Researcher: The target is the SCP-like extracellular protein from Cyanophyceae.

Target sequence: MEQSINEQINQYRQSRNLPPLTLDSRISEQARAHSQAMANDSVPFSHEGFDQRVKAIARSIRYGAAAENIAYNQGYSDPGEQAVQGWIKSPGHQKNMVGDYDLTGIGVAKNANGEYYFTQIFIKRR

Starting binder: MIIKAQLLYDSDGKPELVIYTQDEDDGSIRAYVVDFDDEKKAQKLYKKLKKKARKEKKKKAKQ

Co-folded model of the target and the binder:
Amino acid sequence: MEQSINEQINQYRQSRNLPPLTLDSRISEQARAHSQAMANDSVPFSHEGFDQRVKAIARSIRYGAAAENIAYNQGYSDPGEQAVQGWIKSPGHQKNMVGDYDLTGIGVAKNANGEYYFTQIFIKRR
Amino acid sequence: MIIKAQLLYDSDGKPELVIYTQDEDDGSIRAYVVDFDDEKKAQKLYKKLKKKARKEKKKKAKQ
Repeated sequence: MEQSINEQINQYRQSRNLPPLTLDSRISEQARAHSQAMANDSVPFSHEGFDQRVKAIARSIRYGAAAENIAYNQGYSDPGEQAVQGWIKSPGHQKNMVGDYDLTGIGVAKNANGEYYFTQIFIKRR
Repeated sequence: MIIKAQLLYDSDGKPELVIYTQDEDDGSIRAYVVDFDDEKKAQKLYKKLKKKARKEKKKKAKQ
């Protein structure tokens, strides 16, 4: 699902003449941990801890800019597509999707209630 | 809207200011890194941004 989400985001970026984002496992590790924490009710559905996630990423990737999109949904046949389409329709989230970044990471988690949580982190290296 | 600022130092001891912004409509979040050669300039901007972030937090809490 994470690869499919990245492919959809890069198709959207290509349609707007933007370079693709490269999926980075170190960034995805942070995104996945946050999605899991939200899915388990360990943290609220929020950007809480974003500063800690980018600090952890900064240990291996020096960055000049970062951003984060989150989503949650339930009961869709394609939950990843629903998340991407929701972000495209939301101006602040869409600004992140078309922003000046080069790396990204994506994390998806599902809980026992069938609720899906999504985190995407965007990074501009420097 | 600025929600947070952090003053950090790189391996050479130079100040780096990390500025966090959040979109008021959908809550999407961003961070930006600003480098400085001058400690006093970094501290001055850091204090200004911390004050602004506190004002924005109080304004949001009243809504």

Modeller: Every structure and outcome here comes from comparing predicted interfaces, not from measurement.

Researcher: What does Arg30 to Lys do, in the binder's third strand?

Modeller: It is expected to hurt. Arginine packs against target Ala67 and Lys95 and hydrogen bonds to target Asn96 and the Gly92 backbone. Lysine keeps only the Asn96 bond. Both are positive, so arginine's broad, branched tip probably matters more than charge alone.

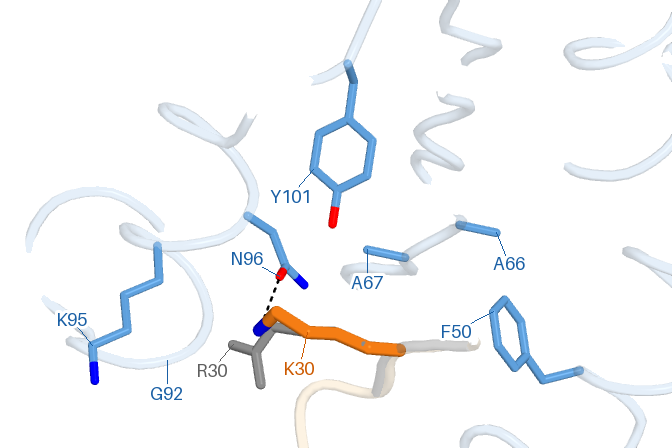
Arg30 to Lys, with the old side chain gray, the new one orange, and target residues including Gly92, Lys95 and Asn96 blue. These views use one predicted model apiece and draw its polar contacts as dashes; some don't hold up in repeat predictions, and the text doesn't count them.

Researcher: And Arg30 to Phe, with Glu16 to Asp in the second strand?

Modeller: Computed binding falls sharply. In the incumbent, Glu16 forms salt bridges with target Arg62 and Arg126. Aspartate has less reach, and phenylalanine cannot supply arginine's hydrogen bonds. However, the model cannot place this binder reliably, so the new contacts are unknown.

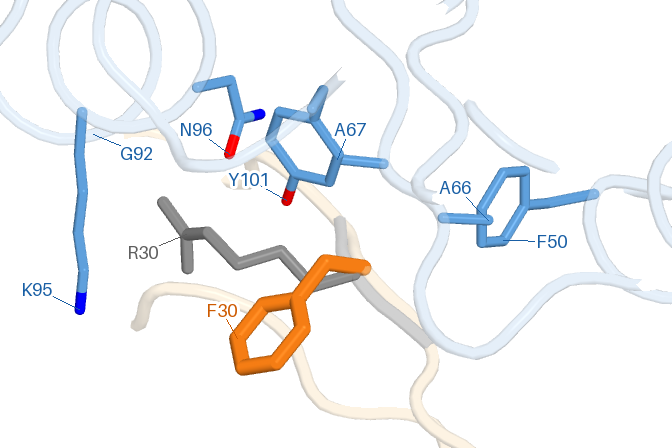
Arg30 to Phe, near target Ala67, Gly92, Lys95 and Asn96.

Researcher: What about Gln6 to Tyr in the first strand and Ile29 to Asn in the third?

Modeller: The pair scores level with the incumbent and is not kept. Tyr6 hydrogen bonds to target Asp51, which glutamine only grazed. Asn29 still rests against target His47 and Phe50 and keeps its backbone bond to target Glu68, but stops packing there. Gains and losses may cancel.

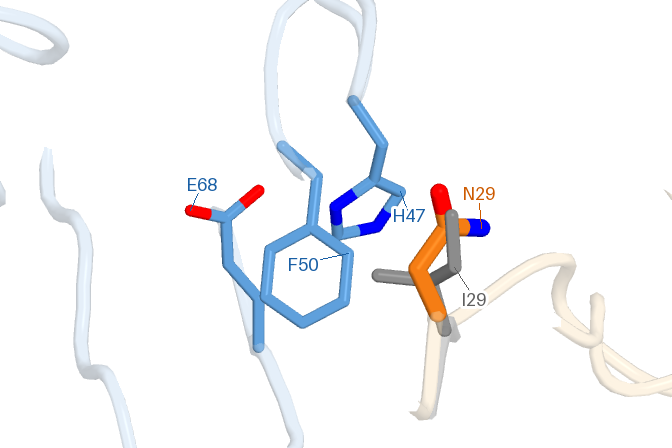
Ile29 to Asn, beside target His47, Phe50 and Glu68.

Researcher: How does Ser28 to Asn fare, early in the third strand?

Modeller: Computed binding hardly moves, so serine stays. Asparagine preserves the hydrogen bond to the target's Gly92 backbone and adds one to Asn96. It gives up packing against target Gly92 and His93, and binder Asp26 loses some of its hydrogen bonding, which suggests an even trade.

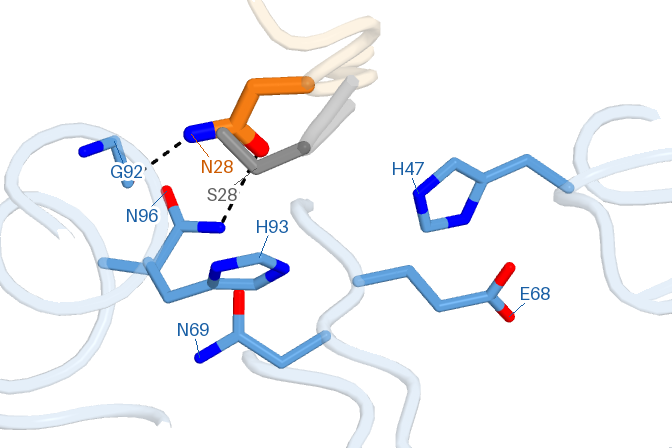
Ser28 to Asn, with target Gly92, His93 and Asn96.

Researcher: Take Ile29 to His with Val33 to Ile, along the same strand.

Modeller: That design underperforms in silico. Ile33 matches valine's contacts with target Tyr63, Gly64 and Arg126. His29 stops packing against target Glu68, and binder Gly27 loses its backbone bond to target His47. The Asn29 design had those losses too without falling behind, so they don't fully explain this result.

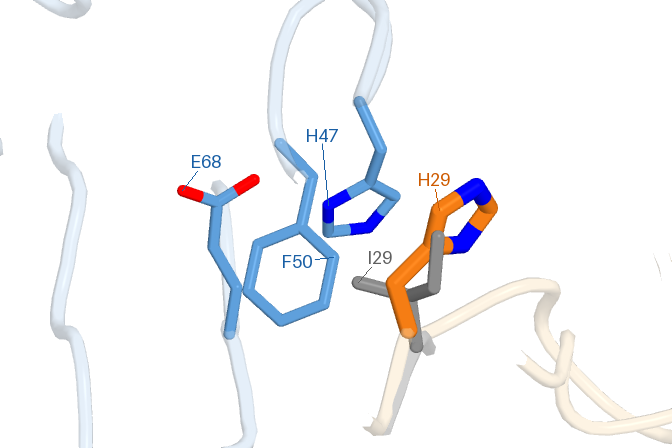
Ile29 to His, next to target His47, Phe50 and Glu68.

Researcher: What happens with Gln22 to Glu, in the second strand?

Modeller: Computed binding goes up, and this becomes the incumbent. Glutamine only brushed target His47, and glutamate has no lasting target contact. Elsewhere, binder Asp25 gains packing against target Pro91, while binder Ser28 loses it against target Gly92. These shifts don't clearly explain the gain.

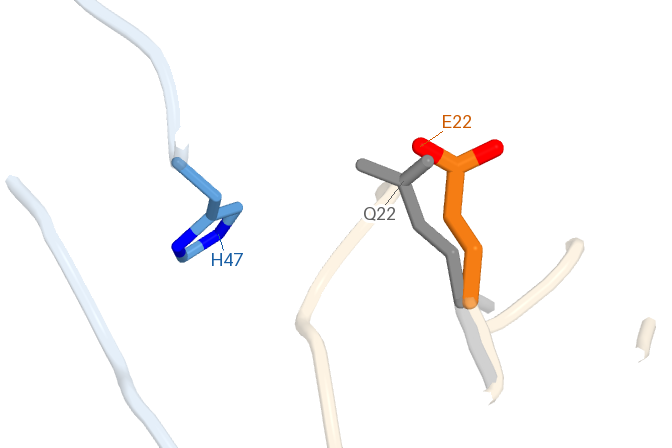
Gln22 to Glu, with target His47.

Researcher: With Glu22 in place, what about Asp25 to Asn in the loop and Ala31 to Met in the third strand?

Modeller: Together they score far below the incumbent. Position 25 lies against target Pro91 either way. Alanine packs against target Phe50, and methionine extends to target Val54 and Tyr63 as well. The long side chain may crowd this patch, though the loop's lost charge could also contribute.

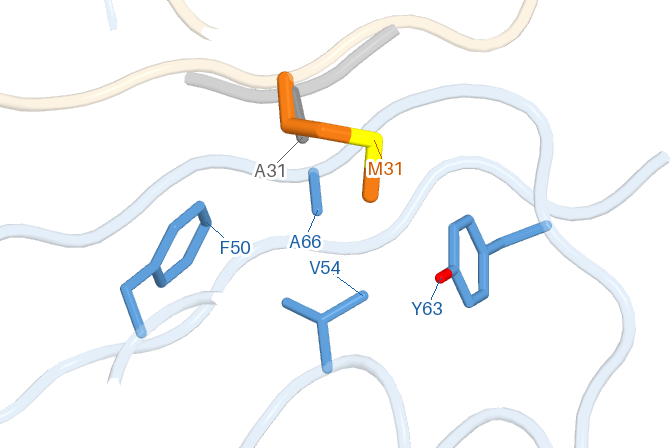
Ala31 to Met, among target Phe50, Val54, Tyr63 and Ala66.

Researcher: And Tyr20 to Asn in the second strand, with Arg30 to Val?

Modeller: By the model, that design is much less likely to bind. Asn20 hydrogen bonds to target Asp51 but loses tyrosine's packing against it and Phe50. Val30 packs only against target Ala67, giving up the bonds to Gly92 and Asn96. Either smaller side chain could be costly.

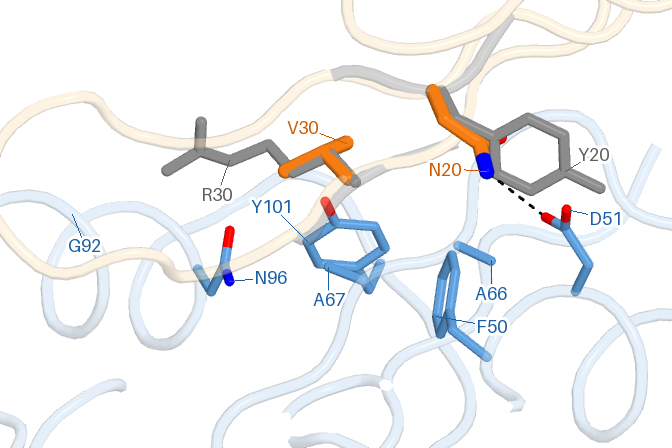
Arg30 to Val and Tyr20 to Asn, with target Phe50, Asp51, Ala67 and Asn96.

Researcher: How do Ile29 to Val and Tyr32 to Glu do, both in the third strand?

Modeller: They outperform the incumbent in silico, and both are carried forward. Valine retains isoleucine's contacts with target His47, Phe50 and Glu68, so a smaller hydrophobic group seems sufficient. Glu32, like tyrosine, only skims target Gly64 and Ala65. The contacts reveal neither the reason nor which edit is responsible.

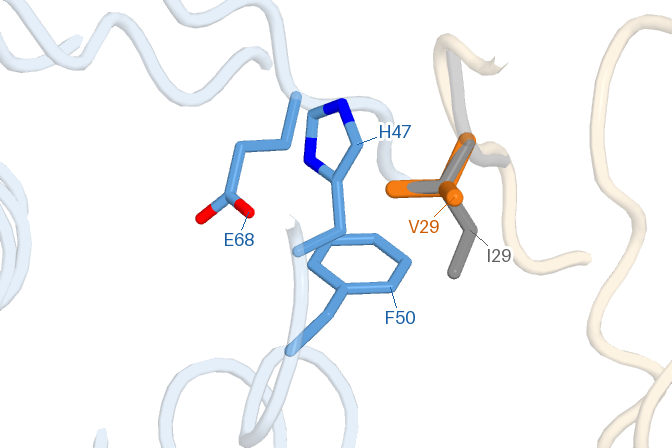
Ile29 to Val, beside target His47, Phe50 and Glu68.

Researcher: What about Leu8 to Glu in the first strand, with Ala31 to Val?

Modeller: The predicted effect is neutral, and neither is kept. Glu8 just reaches target Lys55, whereas leucine had no stable contact. Val31 keeps target Phe50 and adds packing against Val54, Tyr63 and Ala66. Valine seems tolerated in this pairing, but the added contact brings no net benefit.

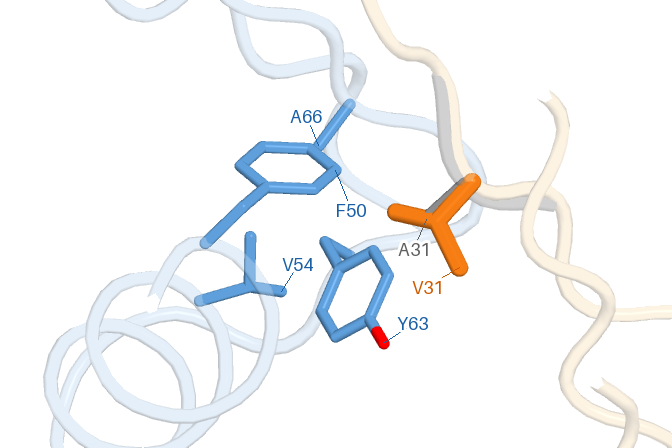
Ala31 to Val, among target Phe50, Val54, Tyr63 and Ala66.

Researcher: What does Ser28 to Thr do?

Modeller: It lowers computed binding. Threonine still packs against target His93 but loses serine's hydrogen bond to the target's Gly92 backbone. Binder Asp23, Val29 and Arg30 each lose a packing contact too, although Arg30 gains one with target Ala67. The extra methyl may keep the hydroxyl from lining up.

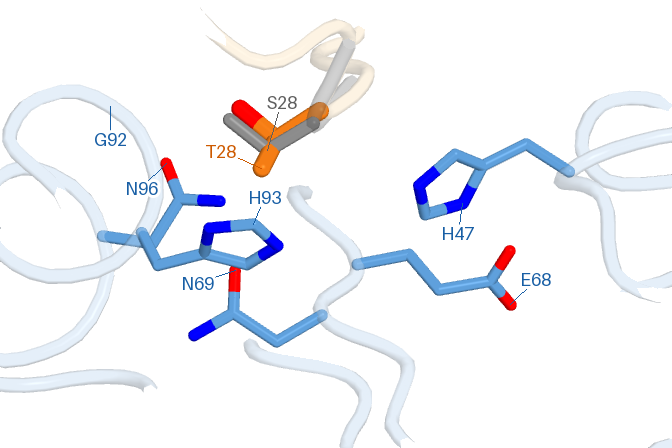
Ser28 to Thr, near target Glu68, Gly92 and His93.

Researcher: And Lys41 to Glu with Lys57 to Ala, in the binder's helix?

Modeller: This trial scores about the same, so the incumbent stands. Neither position holds a target contact before or after, which probably explains why removing these positive charges matters so little.

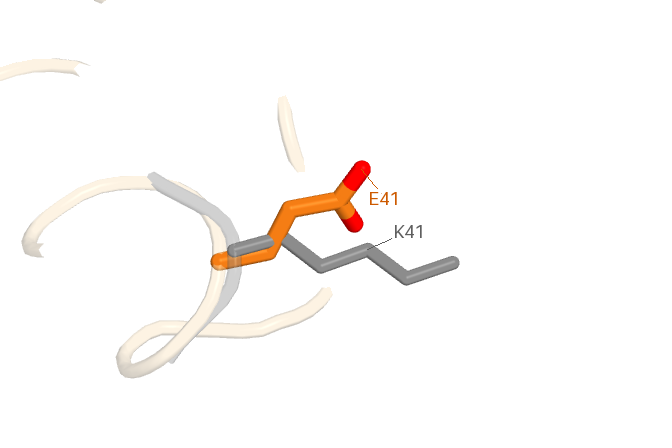
Lys41 to Glu, with no target residue close enough to draw.

Researcher: Take Lys4 to Glu in the first strand, with Ser28 to Gly.

Modeller: The pair is expected to hurt badly. Lys4 forms a salt bridge with target Asp51, while glutamate shares that residue's charge and loses contact. Gly28 loses the bond to target Gly92, and binder Asp26 loses its bonds to target Ser90 and Gly92. Both regions suffer, so the cost cannot be assigned to one edit.

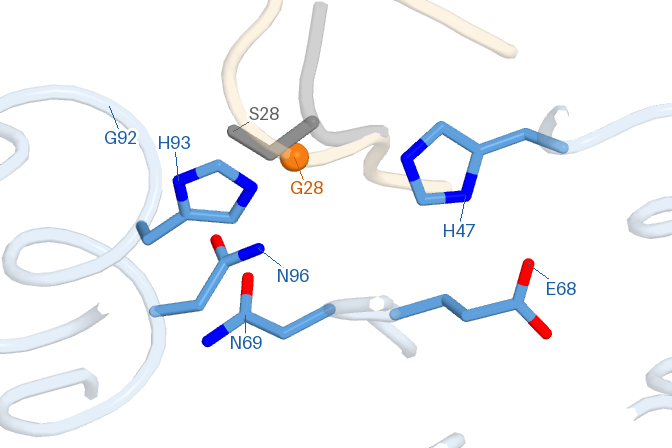
Ser28 to Gly, with target Gly92, His93 and Asn96.

Researcher: How does Ala31 to Ile fare by itself?

Modeller: It scores below the incumbent. Isoleucine keeps the backbone bond to target Ala66 and the packing against Phe50, and also reaches Val54 and Tyr63. But binder Tyr20 no longer packs against target Phe50, so the bulk may displace a useful neighbour. Considering methionine and valine too, this site seems to accept little beyond valine's size.

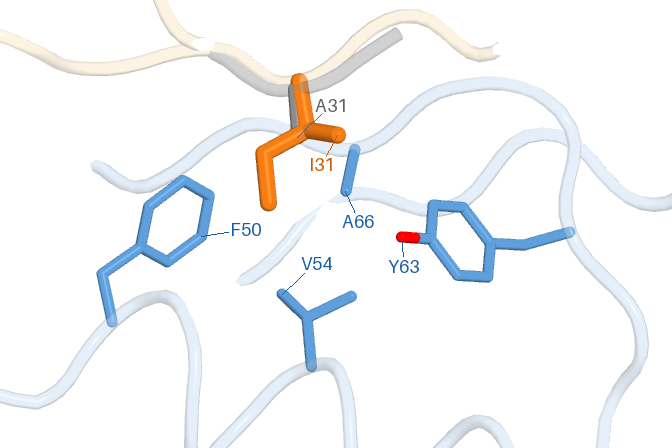
Ala31 to Ile, among target Phe50, Val54, Tyr63 and Ala66.

Researcher: What about Gln6 to Ala, with Val18 to Ile in the second strand?

Modeller: Computed binding is essentially unchanged, and neither is adopted. Ala6 drops a faint contact with target Asp51, and position 18 only grazes target Tyr63 with either side chain. Both positions appear peripheral.

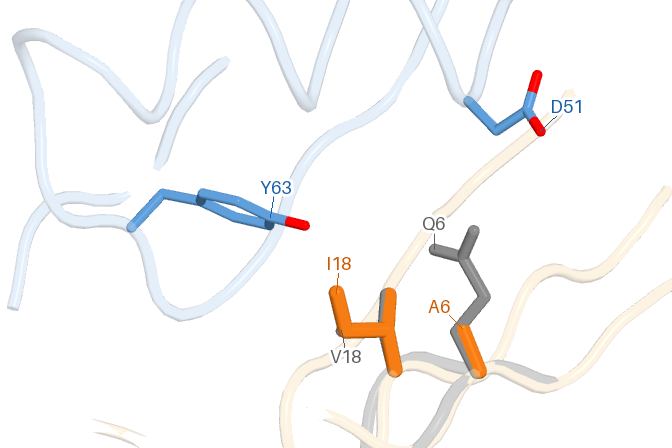
Val18 to Ile and Gln6 to Ala, with target Asp51 and Tyr63.

Researcher: And Glu16 to Tyr with Glu32 to Gln?

Modeller: The model makes this design less likely to bind. Tyr16 loses the salt bridges to target Arg62 and Arg126, while Gln32 turns a glancing contact into a hydrogen bond with the target's Gly64 backbone. The lost charge pairing is a plausible cause, but this trial doesn't isolate it.

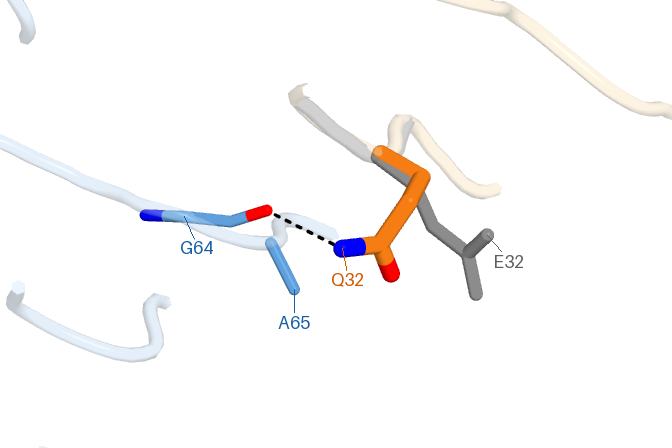
Glu32 to Gln, beside target Gly64 and Ala65.

Researcher: What happens with Tyr20 to Ser, plus Asp35 to His in the third strand?

Modeller: They underperform by a wide margin in silico. Serine scarcely reaches target Phe50, where tyrosine's ring packed. His35 packs against and hydrogen bonds to target Arg126 but loses aspartate's salt bridge, and binder Val33 stops packing against that arginine. Lost packing and lost charge may both contribute.

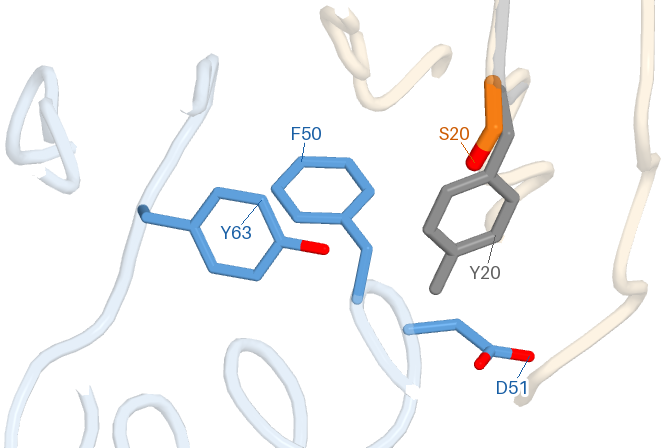
Tyr20 to Ser, near target Phe50, Asp51 and Tyr63.

Researcher: Which design is best overall?

Modeller: The one carrying Gln22 to Glu, Ile29 to Val and Tyr32 to Glu. It scores above the start, and its interface is confidently predicted.

Final binder: MIIKAQLLYDSDGKPELVIYTEDEDDGSVRAEVVDFDDEKKAQKLYKKLKKKARKEKKKKAKQ

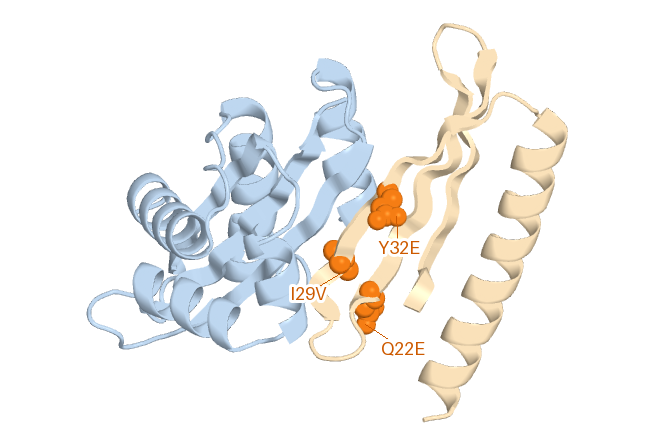
The final complex, with the target pale blue, the binder pale orange and the changed side chains as orange spheres.

Researcher: What does this target want from a binder?

Modeller: The predictions favor a strand that pairs with the target's own, with backbone bonds from binder positions 29, 31 and 33 to target Glu68, Ala66 and Gly64. Compact hydrophobic side chains suit it: valine at 29 and 33, and alanine at 31, leaving room for the binder's aromatic Tyr20 on target Phe50.

They also favor hydrogen bonding around target Gly92, His93 and Asn96, supplied by binder Asp26, Arg30, and serine or asparagine at 28. Complementary charges complete the interface: binder Lys4 meets target Asp51, binder Glu16 meets target Arg62 and Arg126, and binder Asp35 also meets that last arginine. The evidence for those charges and for Tyr20 comes from paired edits. Binder Glu22 is favored without a clear contact, and Glu32 only as part of a pair.

The predictions argue against replacing Arg30, putting anything larger than valine at 31, losing position 28's bond to the target backbone, shrinking Tyr20 or removing the salt bridges. Added contacts alone are a poor guide to better computed binding.